Side-chain changes at the interface between a nanobody and Spirosoma GrpE

The surface covered by the nanobody on the nucleotide exchange factor GrpE from Spirosoma ran from the amino terminus along a lysine-rich helix and across neighbouring strands, where exposed isoleucines lay among polar and charged residues. All structures and binding effects described here were computed, and none was measured experimentally.

The target sequence was: MRPLVDIANQVHALEKKAEKDKQAGSGYNRPLQRIRQALLELGVSYHSPDGERYSETRTDVEASVAGESTDNLTITQVIKPIVTINGQIVQAGIVIVESV

The starting nanobody, of 125 residues, was: EVQLVESGGGLVQPGGSLTLSCAASGFTVDDYYMAWYRQAPGKKRELVAGINDDGKTVYMDSVKGRFTISRDNAKNSVYLQMNSLRAEDTAVYYCATILDDDDYGTYYYNPYELWGQGTLVTVSS

Predicted starting complex, target first:
Amino acid sequence: MRPLVDIANQVHALEKKAEKDKQAGSGYNRPLQRIRQALLELGVSYHSPDGERYSETRTDVEASVAGESTDNLTITQVIKPIVTINGQIVQAGIVIVESV
Amino acid sequence: EVQLVESGGGLVQPGGSLTLSCAASGFTVDDYYMAWYRQAPGKKRELVAGINDDGKTVYMDSVKGRFTISRDNAKNSVYLQMNSLRAEDTAVYYCATILDDDDYGTYYYNPYELWGQGTLVTVSS
């Protein structure tokens, strides 16, 4: 379980770095997609919830609020993804939320 | 041994500027979310600014346009440039991160927080 979570976290981090450097990062897209697919076949998936709404009722993420307002909170940064193994969340996402 | 050491705090007049530094050891700042928090007396600790491993930044509303977070990978350090300082910016400023749990003897993955000791910023006439 733990090594699969470690792999999922590192693949997610590589995807973020590849997206930051769009020119150089495009060469990594196919290898990263193949690794993601292999993980899925092992029953491991991860989800980066950037752009999703946040509410206190969601249990799949742990959030830090940037700012004073708690209205209309949106996930604007993902520190760790949501990791699921065989349909069960084994790592809650760690995220930053902001009022938008 | 992992460690964060803040420096650069001090006394400054309103409208002035300071640069805070956070030197990291035992890990590479480029690989982790790095953040500055602050805590004024009698108040809760609050997120001031953060920079993620992909370079995205976040700022609390009251510091946007005045504060800039950055990192220097060659010096393994994170900075907070604070401009147009106000009395309400007076606080102890902490550098913090979330590190990976490298203890493979545990069943669950347990990321943990690392905090520096803090540096005092006082904005007063």

Residues were numbered sequentially along each chain, without an antibody scheme. The binder's first two complementarity-determining loops, CDR1 and CDR2, met the target's helical Lys16 and Lys17 and its strands around Gln77, Ile79 and Ile96, while CDR3 reached target Arg2, Lys80 and Ile94. Each variant was made from the best design so far and compared with it.

The variant D31E/Y33I/N52Y was predicted to weaken binding greatly. Binder Tyr33 in CDR1 had rested against target Ile79 and Ile96, Asn52 in CDR2 had hydrogen-bonded to the backbone of target Val78, and Asp31 had grazed target Lys17. The variant could not be placed reliably on the target, so its contacts were unknown and no single substitution could be blamed.

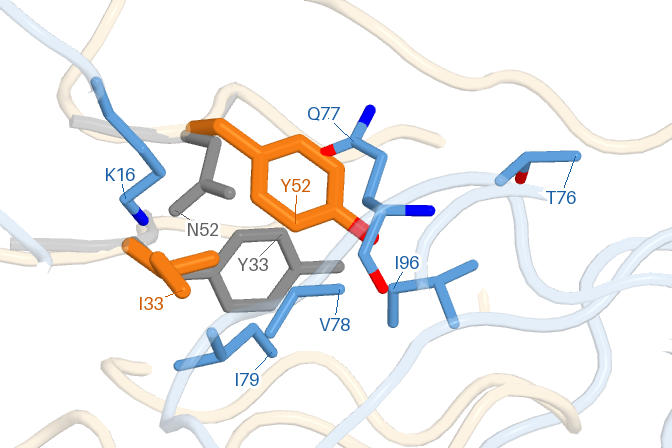
N52Y and Y33I laid onto the earlier pose near target Val78, Ile79 and Ile96, with old side chains gray, new ones orange and target residues blue. Dashes in these pictures mark polar contacts in a single prediction; the text counts only contacts that most of the models share.

With Y33H/Y59T/T106I, predicted affinity decreased sharply. Histidine offered a smaller, more polar ring to the target's isoleucines, and isoleucine lacked the hydroxyl of binder Thr106, which had hydrogen-bonded to target Arg2. Binder Tyr59 had only brushed target Ala66. No dependable complex emerged to separate these effects.

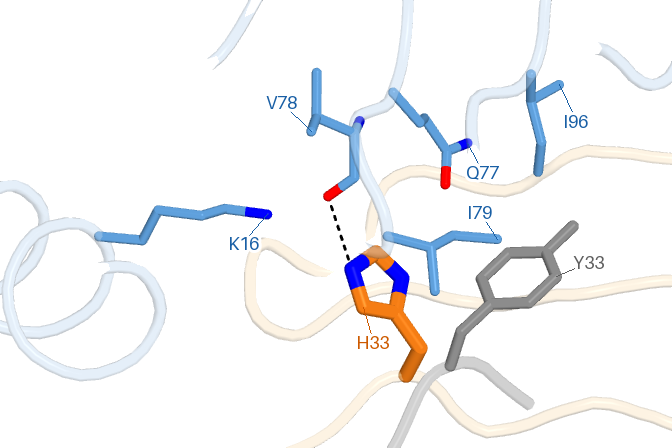
Y33H beside target Ile79 and Ile96.

The CDR2 substitution T57S had a negative predicted effect. Serine kept the backbone hydrogen bond that threonine had made to target Gln77, so the contacts did not explain the loss. Threonine's branched side chain may have helped hold the local backbone extended.

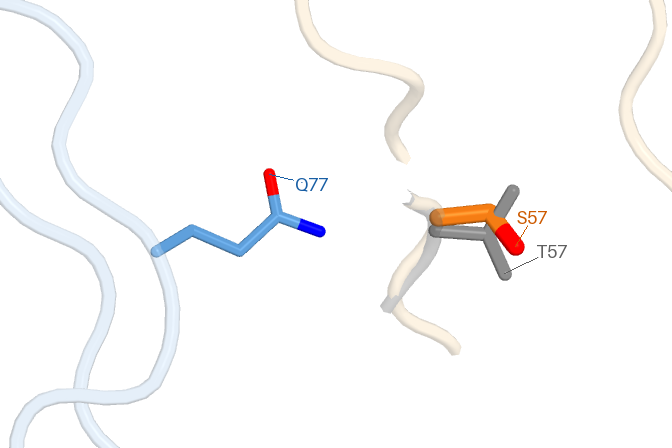
T57S next to target Gln77.

Under Y33V/D54T/Y59H, the modelled interaction got much weaker. Valine removed the binder's ring over target Ile79 and Ile96, threonine replaced an acid lying against target Lys16, and histidine altered a marginal contact with target Ala66. Lost hydrophobic coverage was a plausible cause, although the variant's position was uncertain.

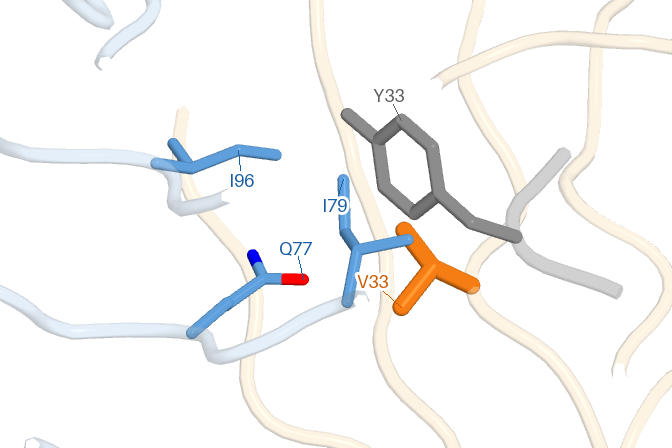
Y33V with target Gln77, Ile79 and Ile96.

D53A, in CDR2, brought a large decrease in predicted affinity. Binder Asp53 had formed a salt bridge with target Lys16, and the alanine variant found no convincing orientation. A methyl group apparently offered too little to replace that charge pair.

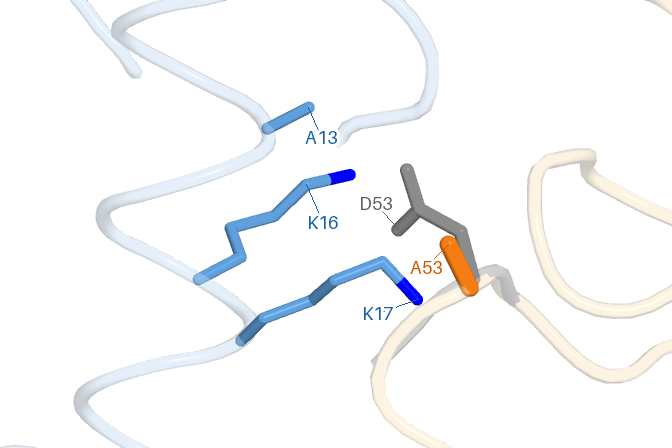
D53A laid onto the earlier pose beside target Ala13, Lys16 and Lys17.

The predicted effect of V58S/D100E/Y104D was strongly negative. Binder Val58 had lain against target Ile96 and Glu98, Asp100 had paired with target Lys80, and Tyr104 had covered target Arg2 while hydrogen-bonding to target Asp6. The substitutions reduced nonpolar surface, lengthened an acid and removed a ring, but without a trustworthy structure their contributions remained unresolved.

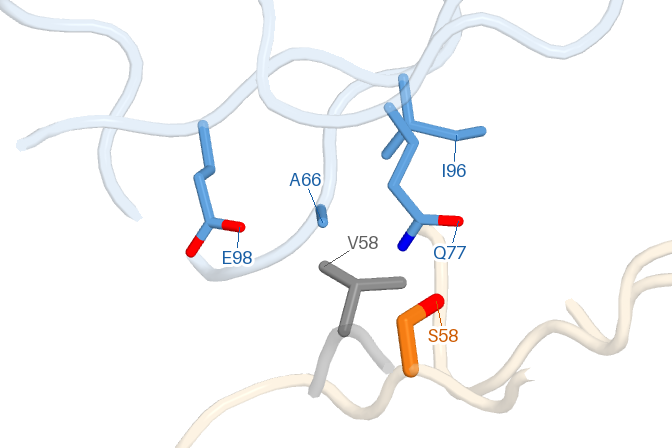
V58S among target Ala66, Gln77, Ile96 and Glu98.

D53T/D101L/Y107E was predicted to weaken binding severely. It removed the binder's acids that had paired with target Lys16 and Arg2, along with the tyrosine resting on target Met1. Poorer charge complementarity may have mattered, though the new contacts could not be established.

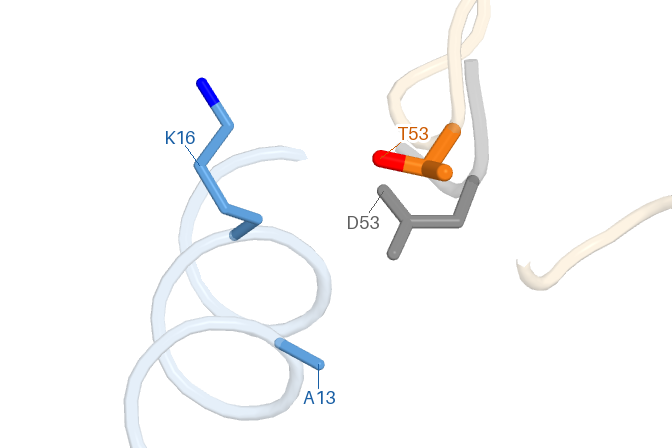
D53T near target Ala13 and Lys16.

With D54W, the modelled interaction got weaker. Binder Asp54 had touched target Lys16, whereas tryptophan spread across target Lys16, Lys17 and Lys20. However, binder Asp53 lost its salt bridge, and binder Asn52 traded its hydrogen bond to the target's Val78 backbone for one to Gln77. The bulky ring seemed to gain contact at its neighbours' expense.

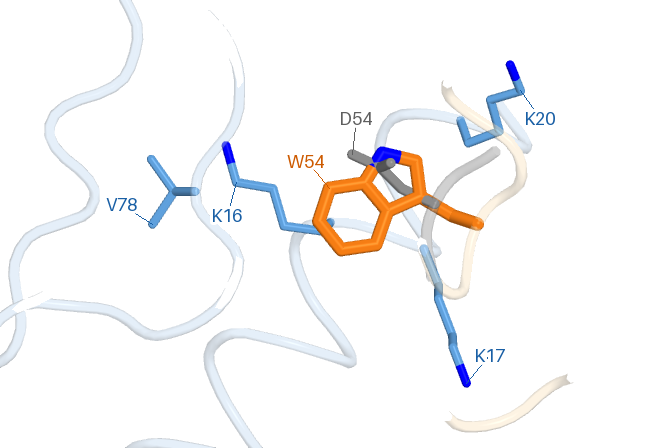
D54W alongside target Lys16, Lys17 and Lys20.

Predicted affinity fell steeply for V58E/Y107W/P111I. Glutamate at binder position 58 would have put a negative charge beside the target's hydrophobic Ile96 and acidic Glu98, probably an unfavorable setting. The CDR3 residues near target Met1 and Ile94 changed too, and the complex was too uncertain to confirm any explanation.

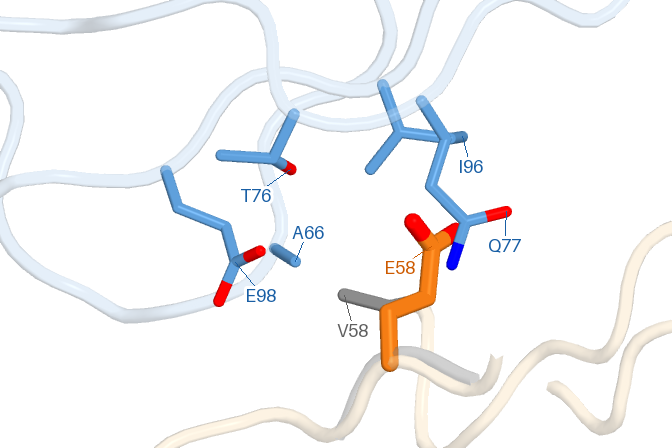
V58E laid onto the earlier pose near target Ile96 and Glu98.

The CDR3 substitution I98V was predicted to weaken binding. Binder Ile98 had fitted against target Ile79 and Ile94, while valine, one carbon smaller, scarcely reached the latter. Binder Pro111 gained contact with target Ile94, but apparently not enough to compensate.

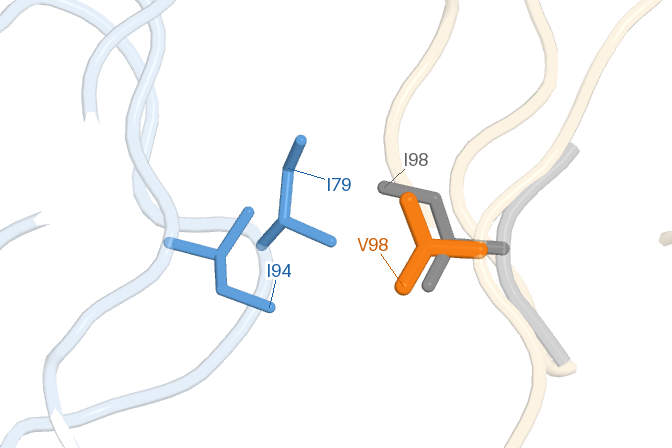
I98V facing target Ile79 and Ile94.

Y33F/D101W/Y104L had a large negative predicted effect. Phenylalanine kept the ring at binder position 33, but the other substitutions removed the groups that had made a salt bridge to target Arg2 and a hydrogen bond to target Asp6. No reliable arrangement resulted, and the importance of the binder's Tyr33 hydroxyl was left open.

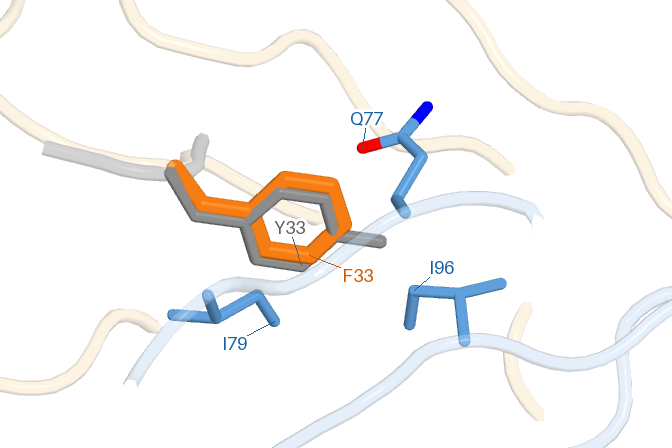
Y33F near target Gln77, Ile79 and Ile96.

D53I was predicted to strengthen binding. Isoleucine gave up the aspartate's salt bridge but settled against target Ala13, Lys16 and Lys17. Binder Asp54 took over the pairing with target Lys16, and binder Asn52 added a hydrogen bond to target Gln77. Lysines have long hydrocarbon stems, and isoleucine, unlike alanine, was presumably large enough to exploit them. This variant became the best design so far.

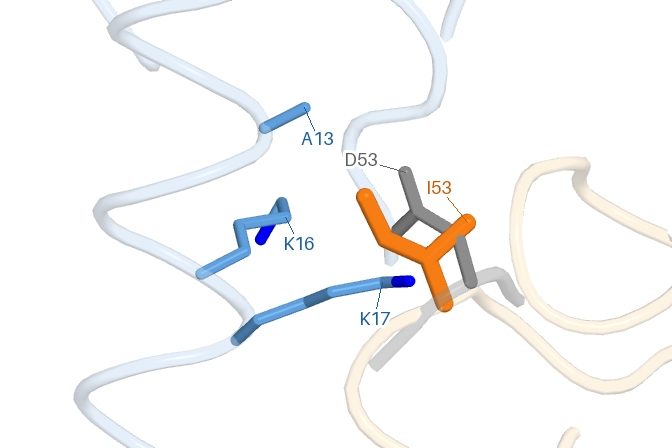
D53I beside target Ala13, Lys16 and Lys17.

On that background, Y59F/D100S/Y104W made the modelled interaction far weaker. Serine could not reproduce the salt bridge from binder Asp100 to target Lys80, and tryptophan enlarged the ring beside target Arg2 and Asp6. Binder Tyr59 had been peripheral. The variant's placement was unreliable, leaving the cause undetermined.

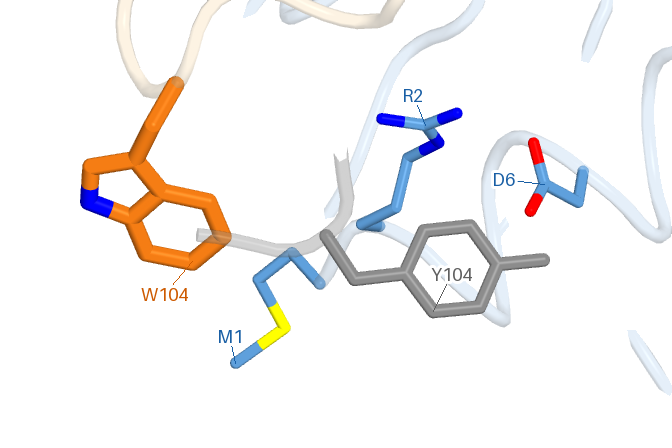
Y104W laid onto the earlier pose with target Met1, Arg2 and Asp6.

Y33N alone greatly decreased predicted affinity. A short polar amide replaced the ring covering target Ile79 and Ile96, and no well-defined complex remained. This isolated the importance of binder Tyr33 and suggested that its replacement had contributed to the earlier combined losses.

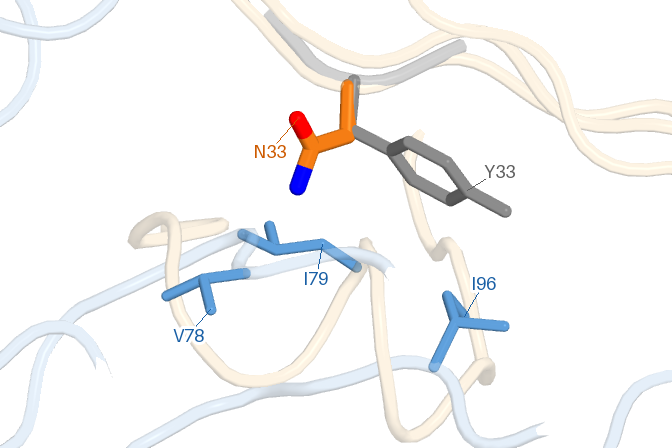
Y33N laid onto the earlier pose by target Val78, Ile79 and Ile96.

D102A, in CDR3, left predicted affinity about the same. The aspartate had only skimmed target Arg2, and alanine made no lasting contact. Binder Tyr104 lost its hydrogen bond to target Asp6 at little apparent cost. The variant was not kept.

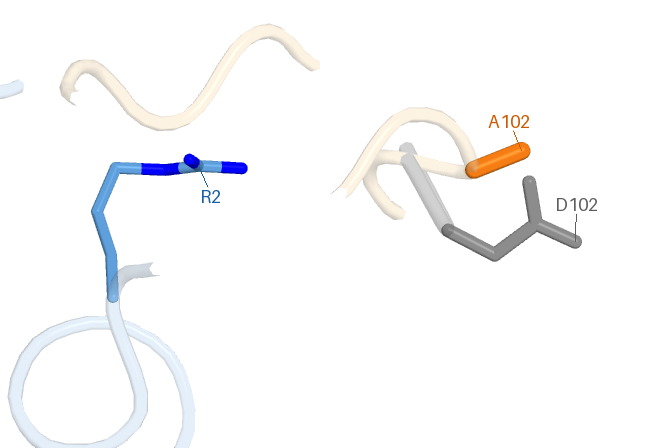
D102A near target Arg2.

For D102A/Y104D/N110Q, the predicted effect was positive. Binder Ala102 and Asp104 lay at the fringe of target Arg2, and position 110 made no steady contact before or after. The tyrosine's contacts disappeared, as did backbone hydrogen bonds from binder Asp101 and Asp103 to target Arg2, but binder Tyr109 gained contact with target Asp6, and binder Pro111 with target Lys80. CDR3 appeared to have resettled, with no substitution individually credited, and all three were carried forward.

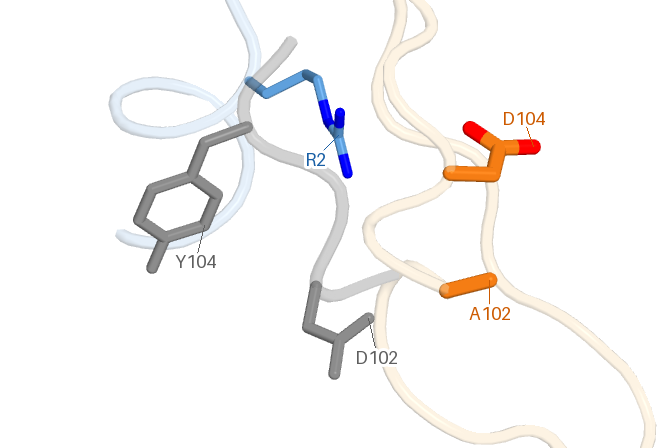
Y104D and D102A near target Arg2, with the old binder laid onto the new pose.

The predicted effect of Y112I was essentially neutral. Neither side chain at this CDR3 position engaged the target consistently, which probably explained the indifference, and tyrosine was retained.

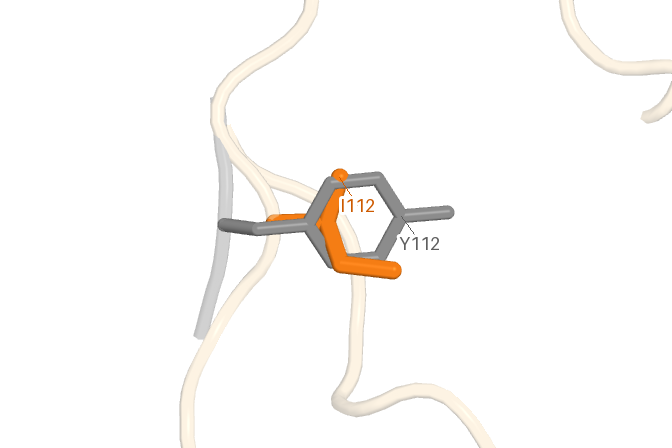
Y112I, with no target residue close enough to be drawn.

With D54G, the modelled interaction got much weaker. Binder Asp54 had lain against target Lys16 and formed a salt bridge with it, whereas glycine hardly reached the helix. Hydrogen bonds from binder Asp30 to target Lys17 and from binder Asn52 to target Val78 also vanished, although binder Lys56 gained one to the backbone of target Thr76. Both lost charge and added flexibility may have contributed.

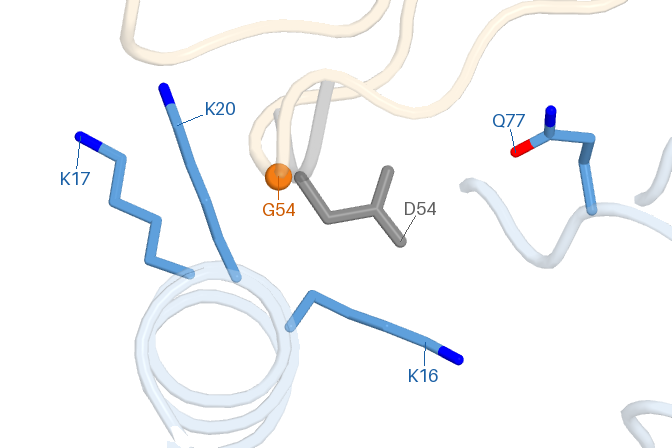
D54G with target Lys16, Lys17, Lys20 and Gln77.

Y107E increased predicted affinity. Binder Tyr107 had by then only glancing contact with target Met1 and Arg2, while Glu107 formed a hydrogen bond between its own backbone and that of Arg2. The smaller, acidic side chain may have let CDR3 approach this basic site, evidently outweighing a new proximity between binder Glu46 and the like-charged target Glu68. The substitution was kept, although it had earlier appeared in the unfavorable D53T/D101L/Y107E combination on a different background.

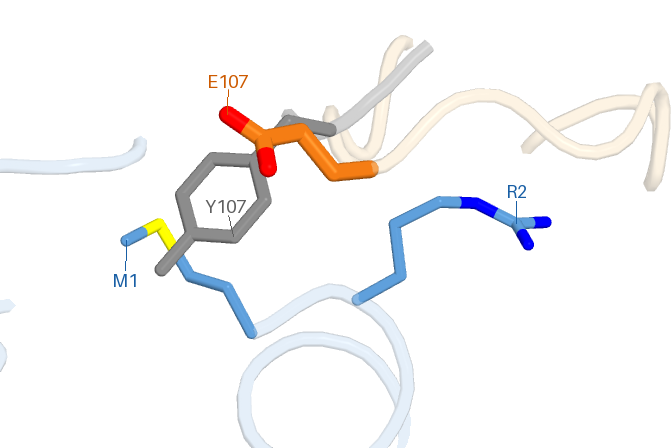
Y107E beside target Met1 and Arg2.

The best design overall carried D53I/D102A/Y104D/Y107E/N110Q. Its interface was confidently modelled, and its predicted binding was far stronger than that of the starting nanobody.

Its sequence was: EVQLVESGGGLVQPGGSLTLSCAASGFTVDDYYMAWYRQAPGKKRELVAGINIDGKTVYMDSVKGRFTISRDNAKNSVYLQMNSLRAEDTAVYYCATILDDADDGTEYYQPYELWGQGTLVTVSS

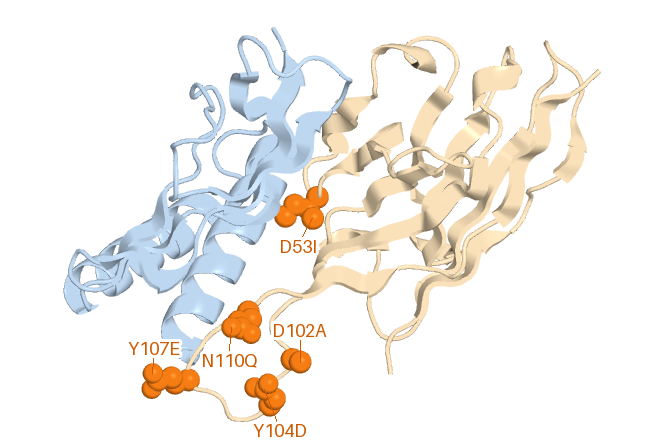
The whole final complex, with the target pale blue, the binder pale orange and side chains that differ from the start as orange spheres.

The predictions favored a binder that covered the target's strand residues Ile79, Ile94 and Ile96 with nonpolar surface, using tyrosine at binder position 33, isoleucine at 98 and, on less direct evidence, valine at 58. Against the helix they favored isoleucine at binder position 53 beside aspartate at 54, engaging both the stem and the charge of target Lys16. Further binder acids met target Lys17 from positions 30 and 31, Lys80 from 100, and Arg2 from 101 and 103, though these pairs were not tested singly. Glutamate at 107 and threonine at 57 were preferred where the binder's backbone made the hydrogen bond. The predictions argued against a small polar residue at 33, a shorter side chain at 98, alanine at 53, and either glycine or tryptophan at 54.